Student: The surface this binder covers is largely helical, with lysines and arginines set among methionines and other nonpolar side chains. It belongs to a bacterial MucR family transcriptional regulator, and the design is a 78-residue minibinder.

The target sequence is: MTEDQSSLIELAAGIVASYVEHNSVTAADLPELIKNTYAALAKLGEPAEAVPAEAAPIPAISIRKSVTPDFIVCLEDGKRFKSLKRHLMASFDMTPAQYRAKWGLPPDYPMVAPNYAEQRSKLAKNMRLGKKPSAPAAKPTRKKSV

The starting binder is: GKLNEKSVKDLTPEEVEEIYQIRDEFYDVMEIIAEASGKPPKESPAYKRIRKKYEKKFPGWEELADELDALIDELAKQ

Computed backbone of the complex, before any changes:
Amino acid sequence: MTEDQSSLIELAAGIVASYVEHNSVTAADLPELIKNTYAALAKLGEPAEAVPAEAAPIPAISIRKSVTPDFIVCLEDGKRFKSLKRHLMASFDMTPAQYRAKWGLPPDYPMVAPNYAEQRSKLAKNMRLGKKPSAPAAKPTRKKSV
Amino acid sequence: GKLNEKSVKDLTPEEVEEIYQIRDEFYDVMEIIAEASGKPPKESPAYKRIRKKYEKKFPGWEELADELDALIDELAKQ
Repeated sequence: MTEDQSSLIELAAGIVASYVEHNSVTAADLPELIKNTYAALAKLGEPAEAVPAEAAPIPAISIRKSVTPDFIVCLEDGKRFKSLKRHLMASFDMTPAQYRAKWGLPPDYPMVAPNYAEQRSKLAKNMRLGKKPSAPAAKPTRKKSV
Repeated sequence: GKLNEKSVKDLTPEEVEEIYQIRDEFYDVMEIIAEASGKPPKESPAYKRIRKKYEKKFPGWEELADELDALIDELAKQ
């Protein structure tokens, strides 16, 4: 009945073995990778106390309104992005899975605005036609990524 | 630090598509590594190696992708 630990060890070994087959991992990095893989698997079966955050933080906008066809509003800071995944990882060192878990989002919550692929294609098409992009005047807009 | 030597005005449509593909792939790989390691993506030993790989493939891809997204926003305002 206590085979859960044995199962976790086998699962962690399988994940690490598969990872090493496709990625360069030095011998110095391997022990940490194994330890972290096992710890992550062990935490899947344990409650992280009562709730990961004792109170869900108040989102910058309602979750339902956070997704629009042209952008997604980041619940962390209320800013609009076409690719939320990039923003979370660049600014908060947070994966999409961690973000979904923090805010109680469904697994299919989008990380990319629905129309973004079309918008990228439209930009490329405008450049192919030789049209002058509507570049800002002498200077780019002073919108900094955050 | 010095910025890239290439401007979005100099990009071909093919280069635009390549830049976006590189950024998409970079963050997909980083997500996988972060989930497997349980660490923030930038703390992974692989982070610098993978970032250097994509910078060699297309120098300045990250800033160019940001500028391209800014152009999309400007076009949407028209």

How do they fit together?

Tutor: The binder's first and third helices, and the loop after the first, supply most of the contacts. All structures and outcomes here are computed predictions, not measurements. Each candidate is built on the best design so far, the baseline, and compared with it.

Student: Binder Lys42, in that loop, touches target Ala90 and Asp93 and hydrogen-bonds to the Ala90 backbone. Is K42R expected to keep, gain or lose binding?

Tutor: Likely to keep it, so the baseline stands. Arginine retains the Ala90 contacts and forms a salt bridge with Asp93, but the binder shifts and its Pro41 leaves Asp93. Gain and loss may cancel.

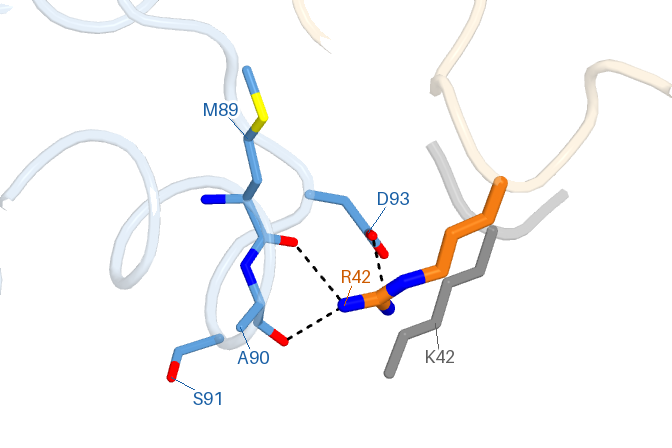
K42R beside target Ala90 and Asp93, with the old side chain gray, the new one orange and target residues blue. Throughout, dashed lines are the polar contacts of just the one model drawn; some don't hold up in repeat predictions, and the text doesn't count them.

Student: Binder Asp28 and Asp66 form salt bridges with target Lys85 and Arg86, respectively. With D28Q+D66W, would the complex be more or less stable?

Tutor: Far less stable, by prediction, and no reliable placement of the binder emerges. Removing two negative charges facing a basic patch is a plausible cause, though neither substitution can be blamed separately.

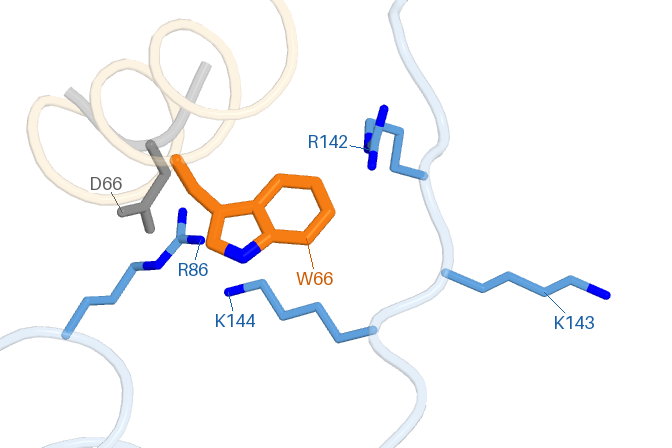
D66W with target Arg86, Arg142, Lys143 and Lys144.

Student: Glu31, in the binder's first helix, pairs with target Lys85 and rests against Met89 and Pro96. Is E31D favourable for binding?

Tutor: No, it is predicted to be unfavourable. The bound arrangement becomes too uncertain to read contacts from. Aspartate keeps the charge but is one carbon shorter, so reach probably matters here.

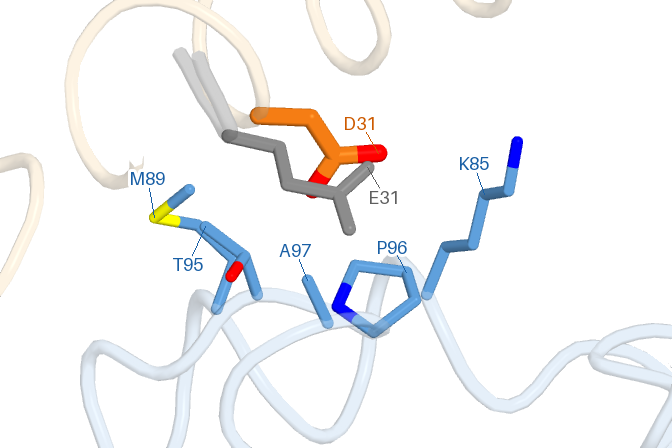
E31D with target Lys85, Met89 and Pro96.

Student: Tyr27, on the same helix, lies against target Lys85, Arg86 and Met89. Is the Y27H candidate a stronger binder than the baseline?

Tutor: No, it is modelled as weaker. Histidine keeps Lys85 and Arg86 but misses Met89. The binder moves, its Glu31 also loses Met89, and its Lys42 stops packing against target Ala90. The smaller ring seems unable to span this patch.

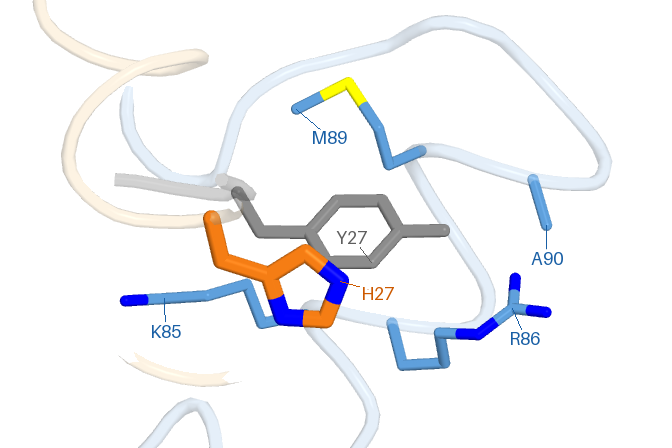
Y27H with target Lys85, Arg86 and Met89.

Student: Asp69, in the binder's third helix, forms a salt bridge with target Arg86 and touches and hydrogen-bonds to Tyr116. Should D69Y keep, gain or lose binding?

Tutor: It is expected to lose a great deal, with no dependable bound structure. A bulky, neutral ring probably cannot fit where a small acid makes close polar contacts.

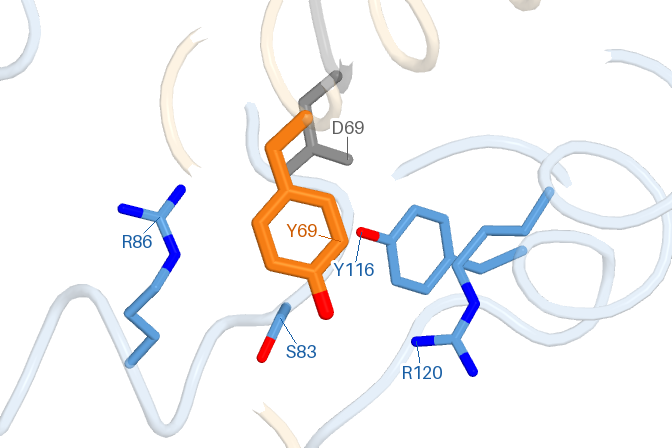
D69Y, laid onto the baseline's pose, with target Arg86 and Tyr116.

Student: Tyr47, in the binder's second helix, has no consistent contact with the target. Would Y47W make the complex more or less stable?

Tutor: More stable in the prediction, and this becomes the baseline. The binder settles differently, with Trp47 against target Met89. The larger ring likely reaches a hydrophobic side chain that tyrosine falls short of.

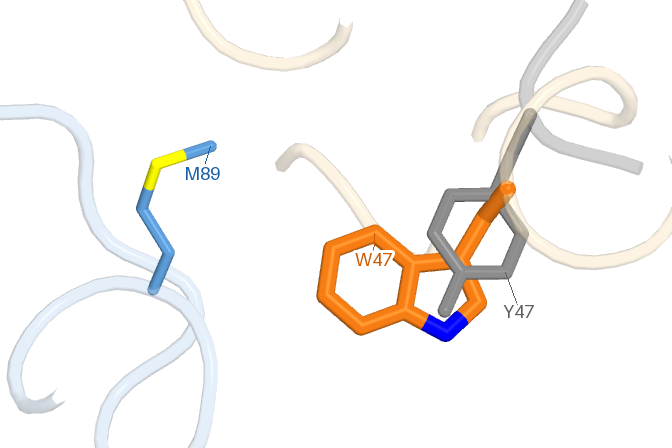
Y47W with target Met89.

Student: Binder Pro41, in the loop, now touches target Met89, Asp93, Met94 and Thr95, while binder Leu68, in the third helix, touches target Leu123. Is P41D+L68W favourable?

Tutor: No, it is computed to be strongly unfavourable. Trp68 reaches both Leu123 and Met127 of the target, but Asp41 holds no lasting contact. As the binder shifts, its Gly38 and Pro40 gain contacts, while its Val16 loses target Met127 and its Lys42 loses target Asp93. An acid near Asp93 may be repelled, though the tryptophan could also contribute.

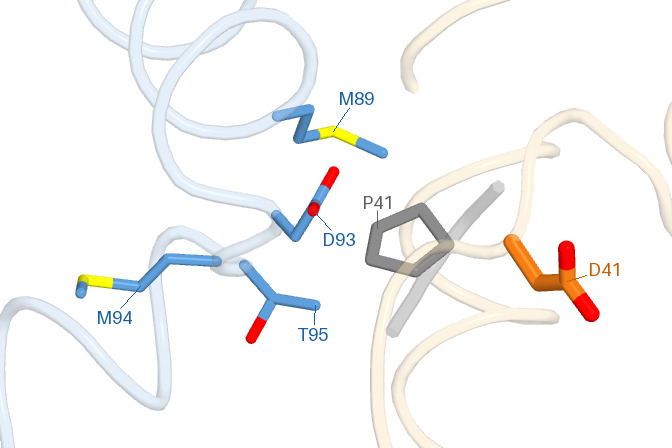
P41D with target Met89, Asp93, Met94 and Thr95.

Student: Binder Tyr27 and Pro41 both count target Met89 among their contacts. Does Y27V+P41Y bind more strongly than the baseline?

Tutor: No, predicted binding is weaker. Val27 keeps target Lys85 and Arg86 but loses Met89, and Tyr41 touches only Met89. Binder Met30 gains that methionine, but binder Lys42 loses its hydrogen bonds to target Ala90 and Asp93. Either the shorter valine or a disturbed loop could be responsible.

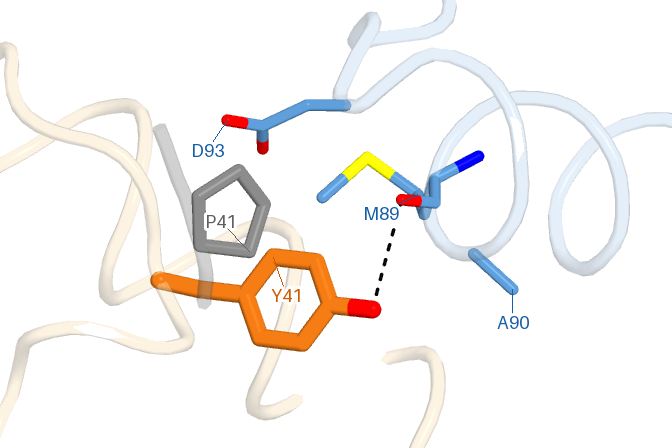
P41Y with target Met89, Ala90 and Asp93.

Student: Glu62, in the binder's third helix, has no regular partner on the target. Is E62D likely to keep, gain or lose binding?

Tutor: It is expected to gain, and joins Y47W in the baseline. Asp62 forms a salt bridge with target Arg86. Binder Tyr20 also meets target Tyr116, and binder Arg23 is no longer near the like charge of target Arg120. Here the shorter acid apparently places its charge better.

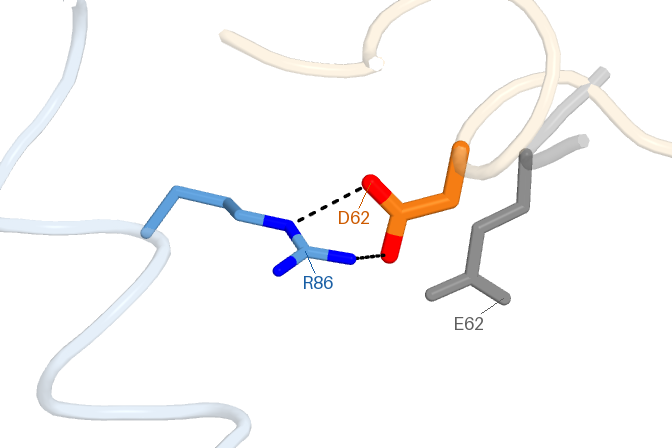
E62D with target Arg86.

Student: Nearby, binder Ala65 makes no persistent contact either. With A65N, is the complex more or less stable?

Tutor: Much less stable, as modelled. Asn65 touches target Arg86, and binder Asp69 pairs with that arginine but gives up target Tyr116, as does binder Tyr20. Despite some added packing elsewhere, the larger residue may upset the arrangement around Tyr116.

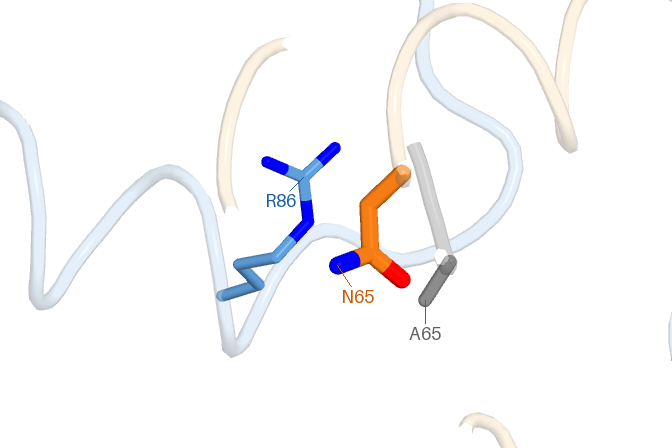
A65N with target Arg86.

Student: Pro40, in the binder's loop, leans on target Asp93. Is P40F a favourable substitution?

Tutor: No, the prediction is very unfavourable, and it leaves the binder's position unresolved. Proline restricts the backbone, so replacing it may cost the loop its shape.

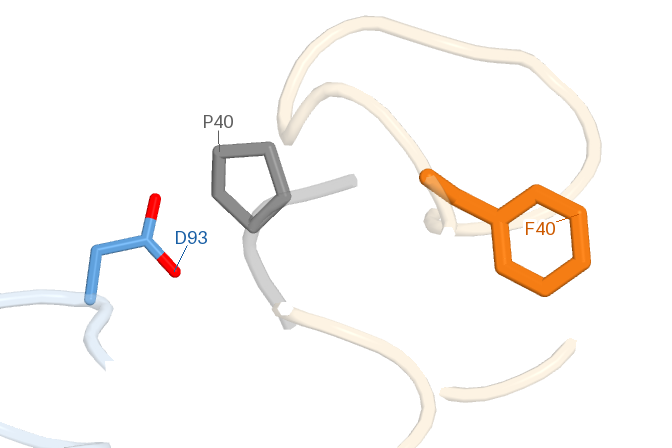
P40F, laid onto the baseline's pose, with target Asp93.

Student: In the binder's first helix, Asp24 forms a salt bridge with target Arg120, and Tyr27 covers target Lys85, Arg86 and Met89. Is D24Q+Y27L stronger than the baseline?

Tutor: No, it is predicted to be far weaker. The binder shifts, Gln24 finds no stable partner, and Leu27 keeps only Lys85 and Arg86. Like histidine and valine, leucine misses Met89, but that cost cannot be separated from losing the salt bridge.

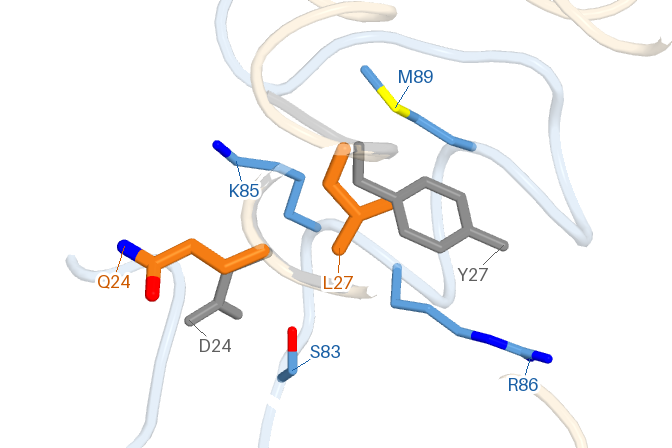
D24Q+Y27L with target Lys85, Arg86 and Met89.

Student: Pro13, early in the binder's first helix, sits against target Ala124, Met127 and Arg128. Does P13A keep, gain or lose binding?

Tutor: It is expected to keep it, and the baseline stays. Alanine touches the same residues, so a small nonpolar side chain seems sufficient.

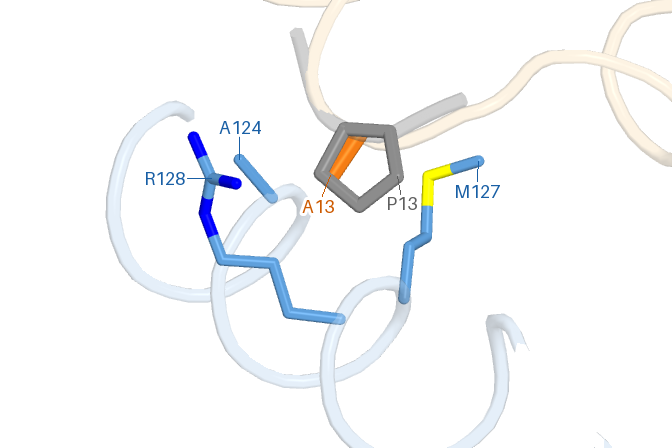
P13A with target Ala124, Met127 and Arg128.

Student: Lys9, in the binder's opening loop, has no sustained contact with the target. Would K9R make the complex more or less stable?

Tutor: About equally stable by prediction, so it is not carried forward. Arginine finds no partner either, which fits a charge-preserving swap outside the interface.

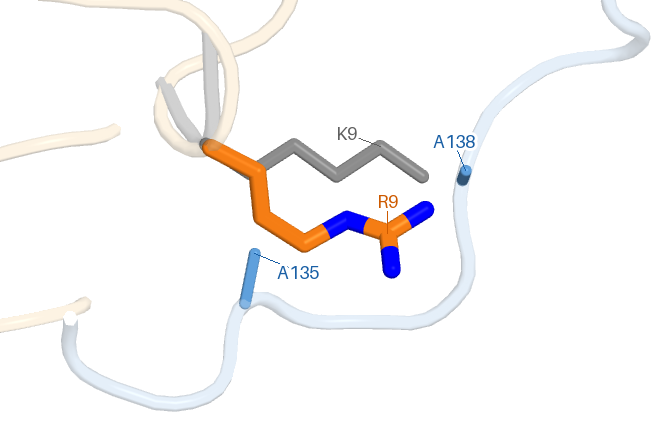
K9R with target Ala135 and Ala138.

Student: Binder Lys2 and Glu5, in the same loop, also lack firm target contacts. Is K2G+E5R favourable?

Tutor: Yes, it is predicted to be favourable, and both substitutions enter the baseline. Neither new residue engages the target, so the contacts do not explain the gain, and neither can take the credit alone.

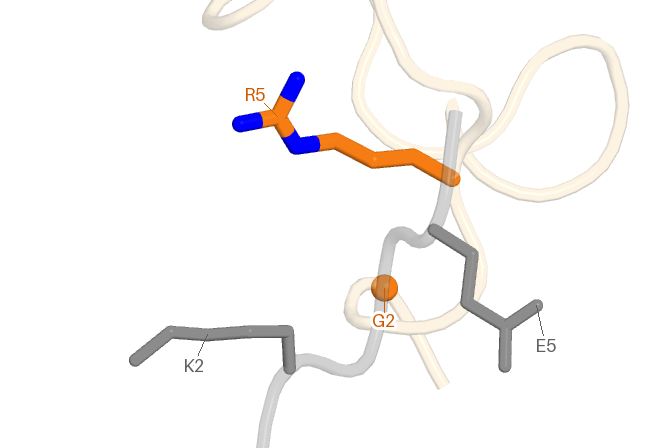
K2G+E5R, with no target residue close enough to be drawn.

Student: Binder Asp69 now touches target Lys82 and Tyr116 and hydrogen-bonds to the latter. Is the D69E candidate stronger than the baseline?

Tutor: No, its computed binding is far weaker. Glutamate keeps those contacts, but binder Tyr20 loses target Tyr116 and binder Glu17 loses target Ala124. The extra carbon may disturb neighbouring packing, although these changes look modest for so large a drop.

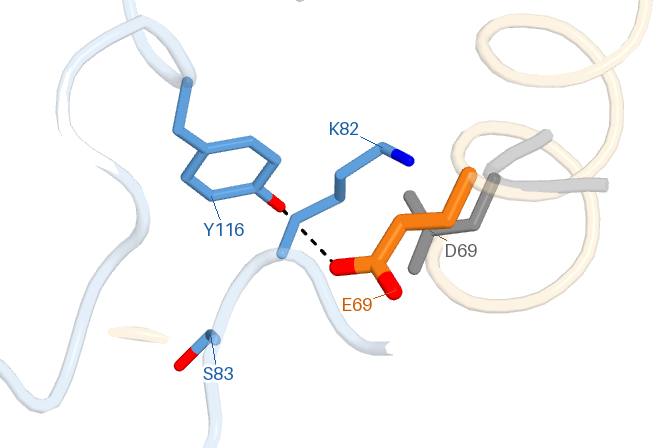
D69E with target Lys82, Ser83 and Tyr116.

Student: Glu35, in the binder's first helix, only grazes target Thr95 and Ala97, while binder Asp69 holds target Lys82 and Tyr116. Would E35Q+D69L keep, gain or lose binding?

Tutor: A large loss is expected, with no trustworthy picture of the complex. Leucine's side chain cannot hydrogen-bond to Tyr116, and the other substitutions of Asp69 make it the likelier cause, though E35Q is not examined alone.

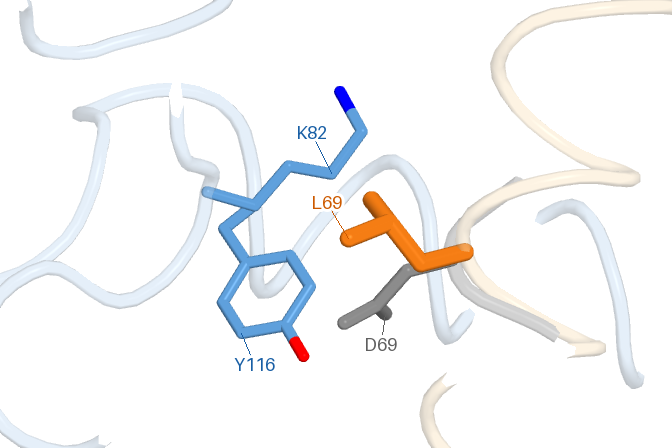
D69L, laid onto the baseline's pose, with target Lys82 and Tyr116.

Student: Binder Pro40 still rests on target Asp93. With P40I, would the complex be more or less stable?

Tutor: Far less stable, as predicted. Ile40 touches target Met89 and Asp93, and the shifted binder gains contacts, including a salt bridge from its Lys42 to Asp93. However, its Pro41 loses both Met89 and Asp93, and its Tyr20 loses target Tyr116. As with phenylalanine, the loop probably needs proline's constraint more than extra bulk.

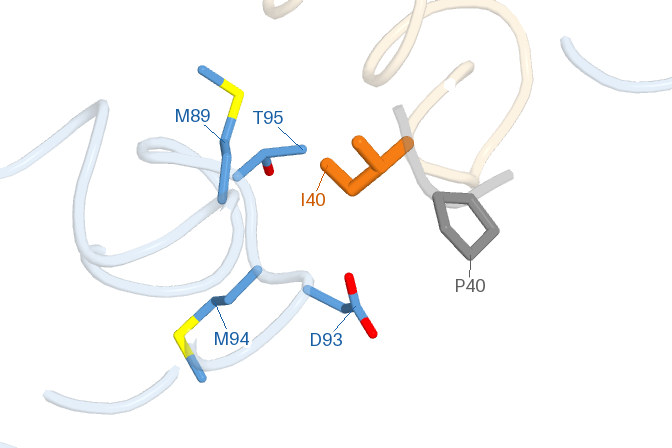
P40I with target Met89, Asp93, Met94 and Thr95.

Student: Which design comes out best overall?

Tutor: The one carrying K2G+E5R+Y47W+E62D. It is predicted to bind far better than the start, and its interface is modelled with confidence.

Its sequence is: GGLNRKSVKDLTPEEVEEIYQIRDEFYDVMEIIAEASGKPPKESPAWKRIRKKYEKKFPGWDELADELDALIDELAKQ

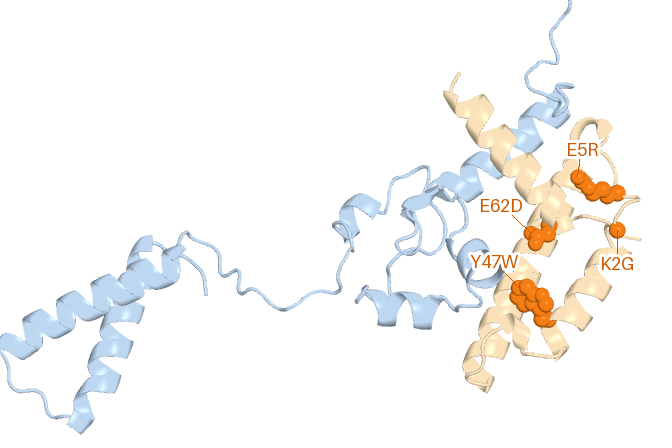
The whole final complex, with the target pale blue, the binder pale orange and side chains that differ from the start as orange spheres.

Student: What does this target want from a binder?

Tutor: The predictions favour acids facing its basic residues: binder Asp24 at target Arg120, binder Asp28 and Glu31 at target Lys85, and binder Asp62 and Asp66 at target Arg86. Length matters as well as charge. Glutamate is preferred at binder position 31, but aspartate at 62 and at 69, which hydrogen-bonds to target Tyr116.

They also favour large aromatics around target Met89, supplied by binder Tyr27 and Trp47, beside a loop that keeps Pro40 and probably Pro41. At the other end of the site, binder Val16, Leu68 and Ile72 provide nonpolar cover for target Met127 and Leu123. Binder positions 9 and 42 tolerate arginine, and 13 tolerates alanine.

They disfavour shrinking binder Tyr27, putting asparagine in place of Ala65, replacing Asp69 or Pro40, and probably neutralising the acids in salt bridges. Added contacts tend not to help predicted binding when they come at the expense of those around target Met89, Asp93 and Tyr116.